# Substitutions in a nanobody against a Desulfurella DUF1844 protein

The target was a DUF1844 domain-containing protein from Desulfurella, or possibly one domain of it.

Target sequence: MTFEEFILSVAGGAYVQLGIVEDPFDNTKKIDLDMAKASIELLEMLKEKTKNNLTKDEQDLIDSIIYDLNEKYNEKQNKQVRQ

Starting nanobody (both chains numbered sequentially): QVQLVESGGGLVQAGGSLRLSCTASGYNFKYLPLAWYRQAPGKERELVAAINIMGYTDYADSVKGRFTISRDNTKNTVSLQMDSLKPEDTAVYYCNARKVISSTRGPEQFWGQGTQVTVSS

Folding the sequences together gives this model.
Amino acid sequence: MTFEEFILSVAGGAYVQLGIVEDPFDNTKKIDLDMAKASIELLEMLKEKTKNNLTKDEQDLIDSIIYDLNEKYNEKQNKQVRQ
Amino acid sequence: QVQLVESGGGLVQAGGSLRLSCTASGYNFKYLPLAWYRQAPGKERELVAAINIMGYTDYADSVKGRFTISRDNTKNTVSLQMDSLKPEDTAVYYCNARKVISSTRGPEQFWGQGTQVTVSS
Repeated sequence: MTFEEFILSVAGGAYVQLGIVEDPFDNTKKIDLDMAKASIELLEMLKEKTKNNLTKDEQDLIDSIIYDLNEKYNEKQNKQVRQ
Repeated sequence: QVQLVESGGGLVQAGGSLRLSCTASGYNFKYLPLAWYRQAPGKERELVAAINIMGYTDYADSVKGRFTISRDNTKNTVSLQMDSLKPEDTAVYYCNARKVISSTRGPEQFWGQGTQVTVSS
């Protein structure tokens, strides 16, 4: 398993938990913000623990993924607060 | 640094179709989040469709089911297939790329010159 494959696997789970991608077991879109946040925090921890040990491509990948997940998380959180 | 060139705009009758294309250079394309924006006269620029580095898409409500964003990482292109076009879709369409500098700072954004889409009644 490569770093890229692992990061994409964790990110995929977070996108399901944000309701962006269907849950593969029941083909529904459900939001679990607590689990999504936990997945984002896992990625942030991995970024810190791998600091100065990533290739340029690996750094760009994890930074892009964390940024996008946080943006989507904030969007979903704001929609729930308004309702 | 990131350079974006759009093509495929034009005049089309309502109910017709167009395919926009955008070629990117100057960065590793597969790690660029990409989007199409549009701006009609007198309106603010608005997001039409986005595609992230994993291929996940998001659409404005006004275009869902009619527009499809896609990317081809071997050709460094992002495309917007626009079907069932309406006069309200008339705008300049801009290709956008977001180069993430860090996970906590906003990305550097790059824009194409825009391509005009005109939908007549």

All structures and outcomes here came from computation, and no affinity was measured.

## P33L and S102D

With P33L in CDR1 and S102D in CDR3, predicted affinity was higher than for the starting design. P33 had only grazed target S64, whereas the longer leucine packed against target Y67 and D68. D102, like the serine, made only light contact. Binder Y31 also gained a backbone hydrogen bond to target S64. Leucine's added packing seemed the likelier contributor, and the variant became the incumbent with both substitutions.

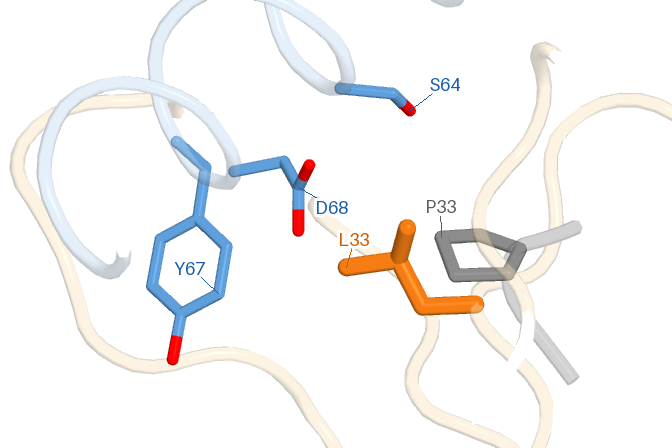
P33L beside target S64, Y67 and D68, with the old side chain gray, the new one orange and target residues blue. In every panel, a dashed line is a polar contact in that particular model; the discussion ignores those that don't recur across predictions.

## I53Y, Y56T and P107H

Combining I53Y and Y56T in CDR2 with P107H in CDR3 sent computed binding sharply down. In the incumbent, I53 lay against target S64 and I65, Y56 against Y15 and V21, and P107 against Y67. The variant could not be placed reliably on the target, so with all these packing residues altered together, the cause remained open.

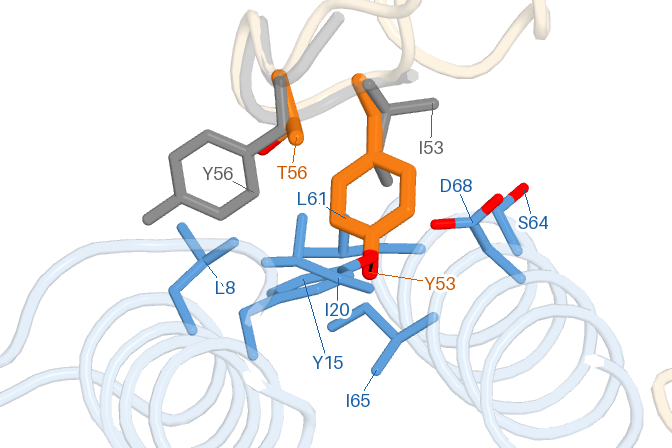
I53Y and Y56T, with target residues including Y15, S64 and I65.

## Y27W, L33V and Y56F

Predicted affinity was much lower with Y27W, L33V and Y56F, and again no dependable binding mode emerged. Y27 in CDR1 had hydrogen-bonded to target D60 through a side chain very differently shaped from tryptophan. Valine offered less reach than L33 toward target Y67 and D68, while phenylalanine removed the hydroxyl of Y56. Any of these could have mattered.

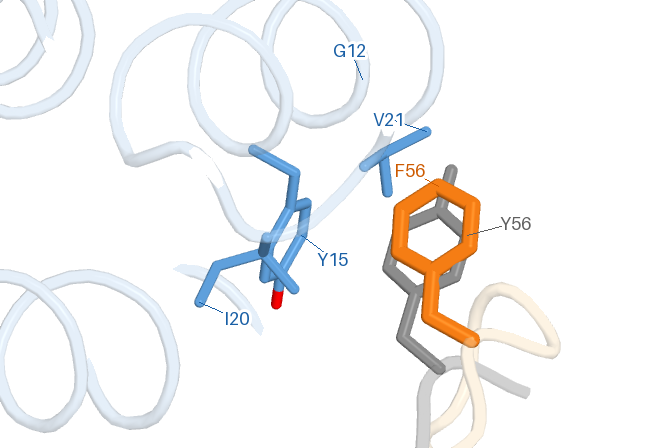
Y56F with target G12, Y15, I20 and V21.

## I53Y, M54F and R98Y

The set I53Y, M54F and R98Y was predicted to be very harmful. M54 in CDR2 had nestled among target L8, A11, Y15 and I65, a largely hydrophobic patch, and R98 in CDR3 had formed a salt bridge with target E71. The variant's orientation was uncertain. Adjacent rigid rings may have crowded a surface that had accommodated isoleucine and flexible methionine.

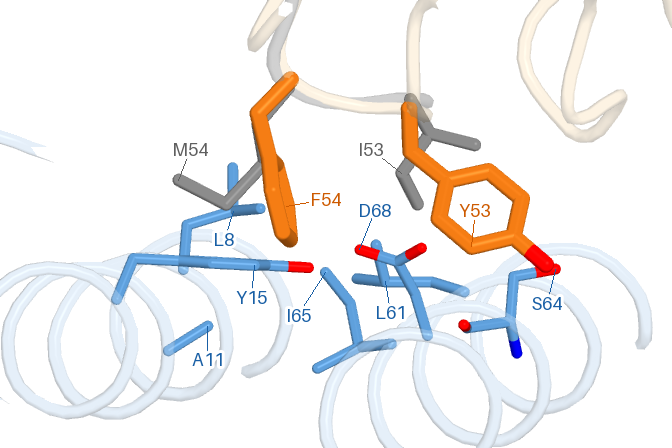
M54F and I53Y laid onto the earlier design's pose, near target L8, Y15 and I65.

## I53L and R98Y

Computed binding went down with I53L and R98Y. Leucine kept isoleucine's packing on target I65 but lost that on S64, suggesting that the position of the branch mattered. Y98 leaned on target Y67 in place of arginine's salt bridge to E71. Because this variant retained a defined pose, R98Y was unlikely to have been the sole problem in the preceding one.

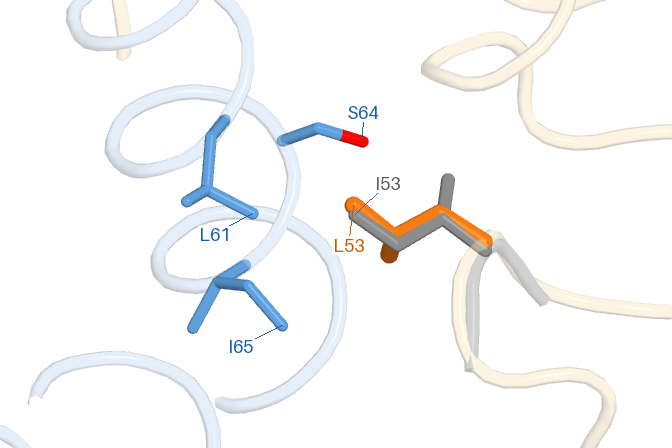
I53L with target L61, S64 and I65.

## Y31V and V100E

Y31V in CDR1 and V100E in CDR3 lowered predicted affinity. V31 still packed on target D60 and L61 and kept the backbone bond to S64, but no longer reached D57. E100 lost valine's packing on target S64 and brought a carboxylate alongside D63, probably a poor match. Binder M54 also lost contact with target I65, and binder S103 its hydrogen bond to K47.

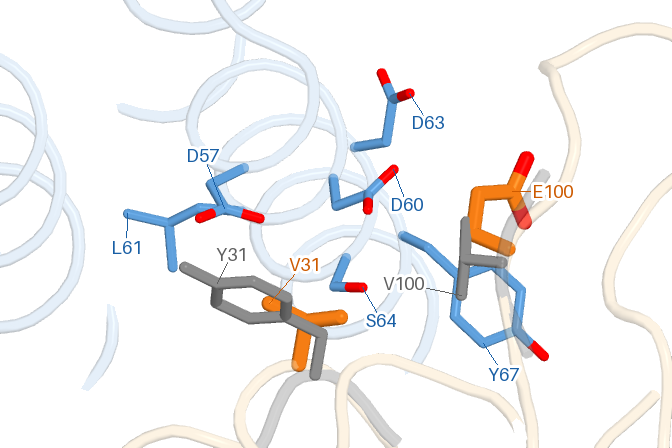
Y31V and V100E, with target D57, D60, L61, D63, S64 and Y67.

## Y31F and T104N

The pair Y31F and T104N was predicted to be helpful and was carried forward. F31 preserved tyrosine's packing on target D57, D60 and L61 and its backbone bond to S64, so the hydroxyl appeared dispensable. In CDR3, N104 brushed target K47, where threonine had had no lasting contact. The clearest gain was next door, as binder S103 added side-chain and backbone hydrogen bonds to target D63.

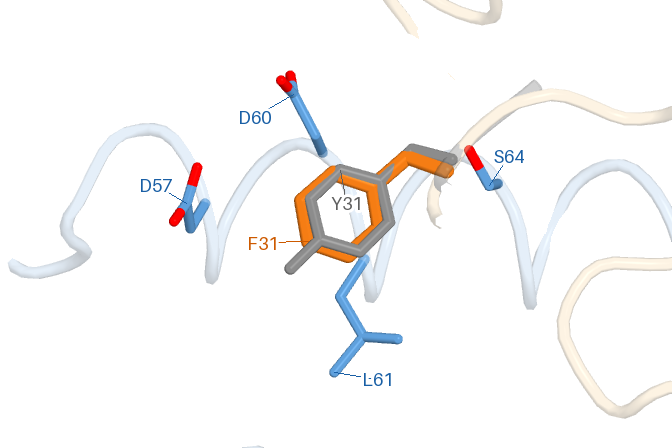
Y31F with target D57, D60, L61 and S64.

## N28D, M54F and T57A

For N28D, M54F and T57A together, computed binding fell steeply. The prediction settled on no trustworthy arrangement. Binder T57 had made no persistent contact, but N28 in CDR1 had sat lightly against target D57, where another aspartate could have been repelled. M54F again replaced the flexible side chain lying on target L8, Y15 and I65.

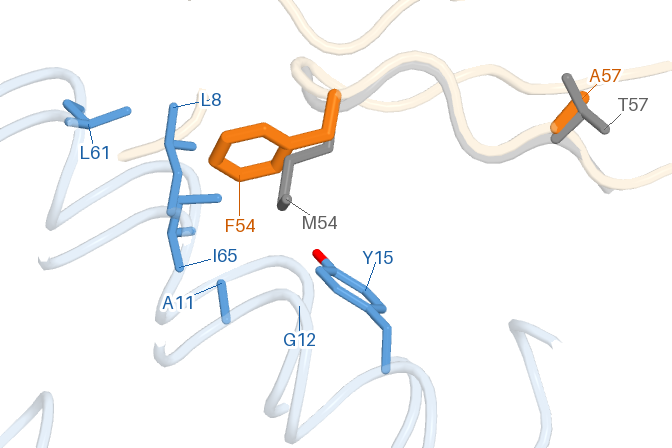
M54F and T57A laid onto the earlier design's pose, near target L8, Y15 and I65.

## L33I, I101V and S103K

The variant carrying L33I, I101V and S103K had far lower predicted affinity. I33 kept leucine's contacts with target Y67 and D68, and V101 gave up only a glancing touch on D63. The bigger change was in CDR3 at S103, which had hydrogen-bonded to target K47 and D63 and packed on D63, I66 and Y67. Lysine held none of this, plausibly being too long and sharing K47's charge. The incumbent's salt bridge from binder D102 to target K47 also disappeared.

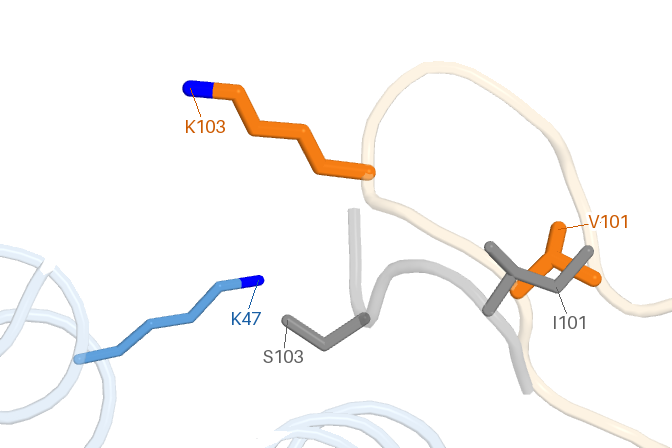
S103K and I101V near target K47, with the old binder laid onto the new pose.

## N28D, K30R and M54F

Together, N28D, K30R and M54F were predicted to be strongly harmful. K30 in CDR1 had only skimmed target E4, and without a credible pose, arginine's contacts could not be read. Every variant containing M54F had now lacked a reliable pose, which cast suspicion on a ring against target L8, Y15 and I65, although that substitution was never made alone.

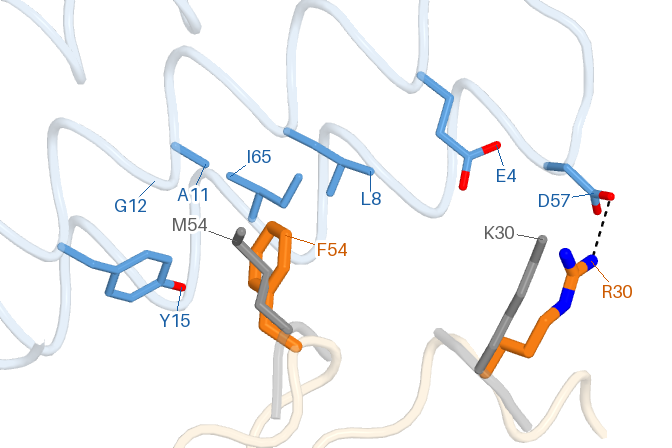
M54F and K30R, with target residues including E4, L8, Y15 and I65.

## F31G and D102G

Predicted affinity dropped a long way with F31G and D102G. G31 retained the backbone bond to target S64 but lost all of the ring's packing on D57, D60 and L61. G102 removed an unfavorable approach to target D63 along with the salt bridge to K47. Binder I53 gained contact with target L61, but M54 left I65, and S103 lost its K47 bond and its backbone bond to D63. The glycines may also have loosened both loops.

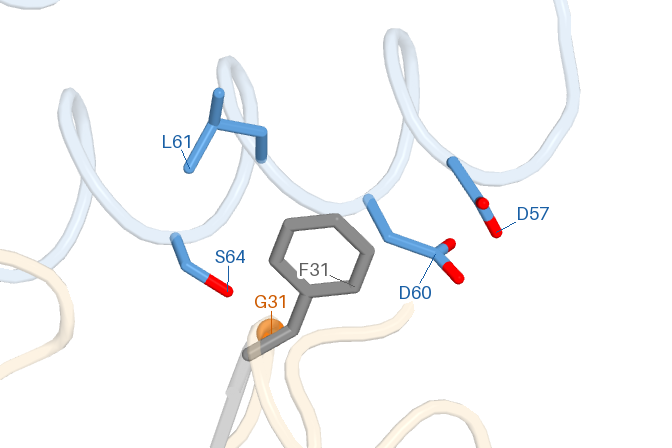
F31G with target D57, D60, L61 and S64.

## K30R, R98K and R105K

Computed binding went up with K30R, R98K and R105K, making this variant the incumbent. R30 formed a salt bridge with target E4, which lysine had scarcely reached. K98 surrendered arginine's bridge to target E71 and merely brushed Y67, as did both residues at binder position 105. The new bridge was the most visible explanation, and the old one was evidently not essential.

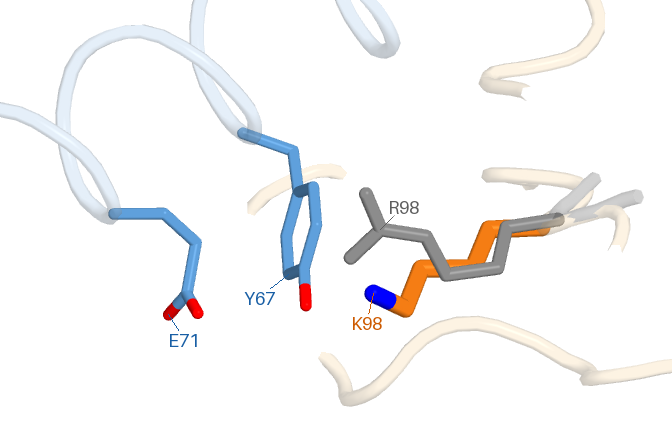
R98K with target Y67 and E71.

## Y56T, D58R and N104R

Y56T, D58R and N104R left predicted affinity much lower. Tyrosine's packing on target Y15 and V21 dwindled to faint threonine contacts with I20 and V21, and R104 lost asparagine's light touch on K47. In CDR2, R58 turned a like-charge approach to target E75 into a salt bridge, while binder N28 gained a hydrogen bond to D57. These polar gains apparently could not compensate, most plausibly for the missing ring.

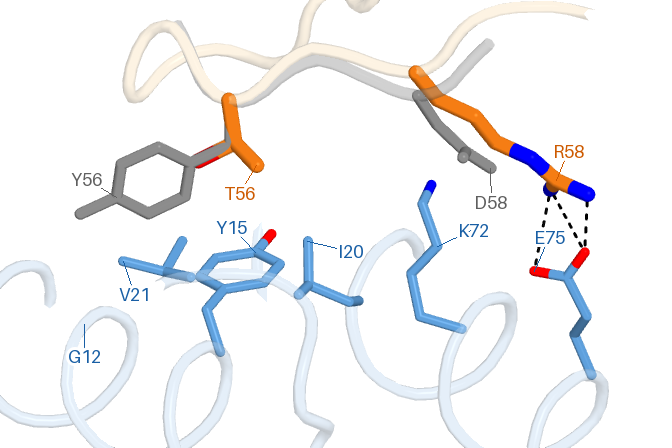
Y56T and D58R, with target residues including Y15, I20, V21 and E75.

## F31Y, K98R and S103G

The reversions F31Y and K98R, combined with S103G, were predicted to be harmful. Y31 made the same contacts as phenylalanine, and R98 recovered its bridge to target E71. G103, however, lost serine's hydrogen bonds to target K47 and D63 and its packing on D63 and I66. With both lysine and glycine failing to hold these contacts, the site seemed to suit a small hydroxyl-bearing residue.

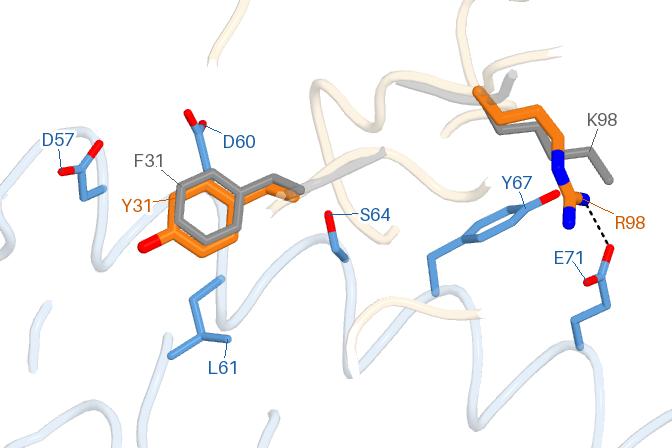
F31Y and K98R, with target residues including D57, D60, L61 and E71.

## G55A, K105R and G106P

Predicted affinity was higher with G55A, K105R and G106P, and all were kept. Binder positions 55 and 106 had no sustained target contact before or after, and the restored R105 only skimmed target Y67, as lysine had. The contacts did not explain the gain. Replacing glycines may have stiffened CDR2 and CDR3 in useful conformations.

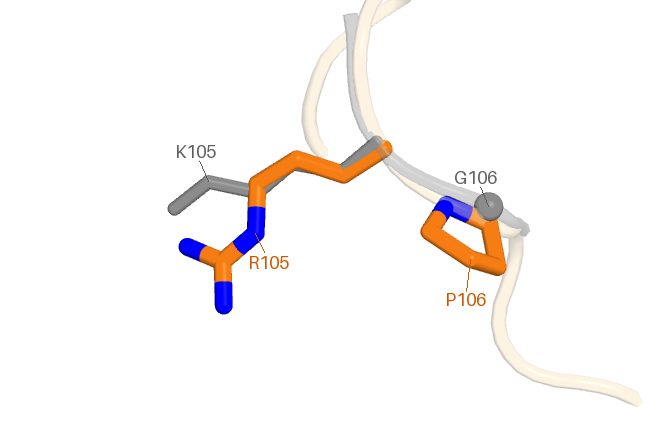
K105R and G106P, with no target residue close enough to be drawn.

## Y56F and V100T

With Y56F and V100T, computed binding went down. Y56 in the incumbent packed on target Y15, I20 and V21, and phenylalanine missed I20. Threonine, nearly valine's shape but more polar, held target D63 and S64 while losing Y67, as did binder S103. Small losses of packing at both sites could have added up.

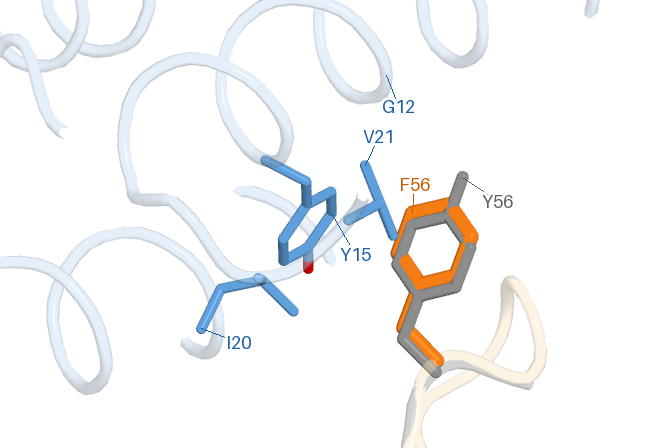
Y56F with target G12, Y15, I20 and V21.

## R30N and Y56L

R30N and Y56L were predicted to be harmful as a pair. Asparagine, shorter and neutral, lost arginine's salt bridge to target E4 and found no steady partner. Leucine kept target Y15 and V21 but, like phenylalanine, missed I20, suggesting that tyrosine's full length was useful.

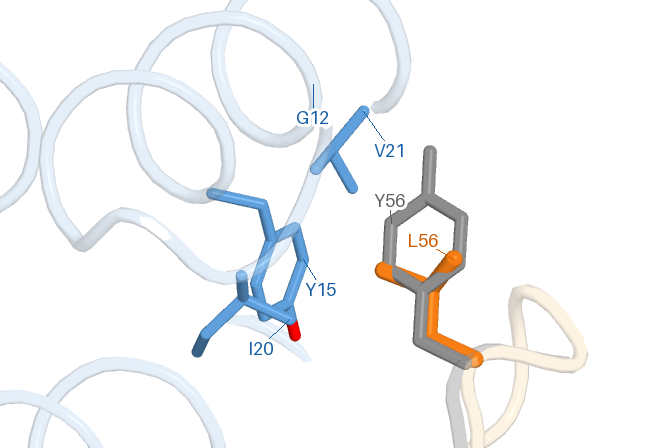
Y56L with target G12, Y15, I20 and V21.

## Y27R and V100A

Predicted affinity was lower for Y27R with V100A. Tyrosine had both hydrogen-bonded to and packed on target D60, while arginine, despite its complementary charge, made no stable contact. A100 kept target D63 and Y67 but lost S64. Binder S103 lost its K47 bond and its backbone bond to D63, and binder K99 came near the like-charged target K56. Relief of the repulsion between binder D102 and target D63 was apparently not enough.

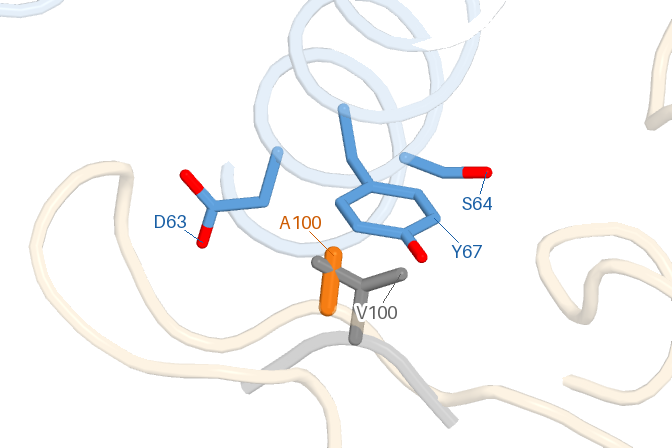
V100A with target D63, S64 and Y67.

## The final design

The best design overall was the incumbent established by G55A, K105R and G106P. It differed from the start by K30R, Y31F, P33L, G55A, R98K, S102D, T104N and G106P. Its predicted affinity was much higher than the starting design's, and its interface was modelled with confidence.

Final sequence: QVQLVESGGGLVQAGGSLRLSCTASGYNFRFLLLAWYRQAPGKERELVAAINIMAYTDYADSVKGRFTISRDNTKNTVSLQMDSLKPEDTAVYYCNAKKVIDSNRPPEQFWGQGTQVTVSS

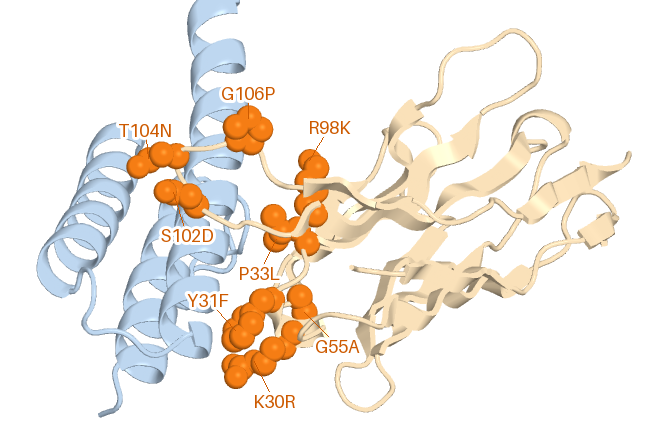
The final complex, with the target pale blue, the binder pale orange and side chains that differ from the start as orange spheres.

## What the target wanted from a binder

The predictions favored close packing along the target's helical stretch from D57 to D68. This came from an aromatic ring at binder position 31, leucine at 33, isoleucine at 53 and valine at 100, with P107 against target Y67. On the neighboring hydrophobic surface, they favored flexible methionine at binder position 54 against target L8, Y15 and I65, and tyrosine at 56 spanning Y15, I20 and V21.

The preferred polar contacts were specific. Binder S103 bonded to target K47 and D63, binder Y27 to D60, and binder N52, which was never varied, to Y15 and D68. Binder R30 and D102 paired with target E4 and K47, respectively. Salt bridges to target E71 or E75 did not rescue variants that lost contacts elsewhere.

The predictions argued against aromatic rings at binder positions 53 and 54, small residues at 31 and 56, and replacing V100 or S103. Since every variant combined substitutions, these preferences remained inferences, firmest where different replacements at one position pointed the same way.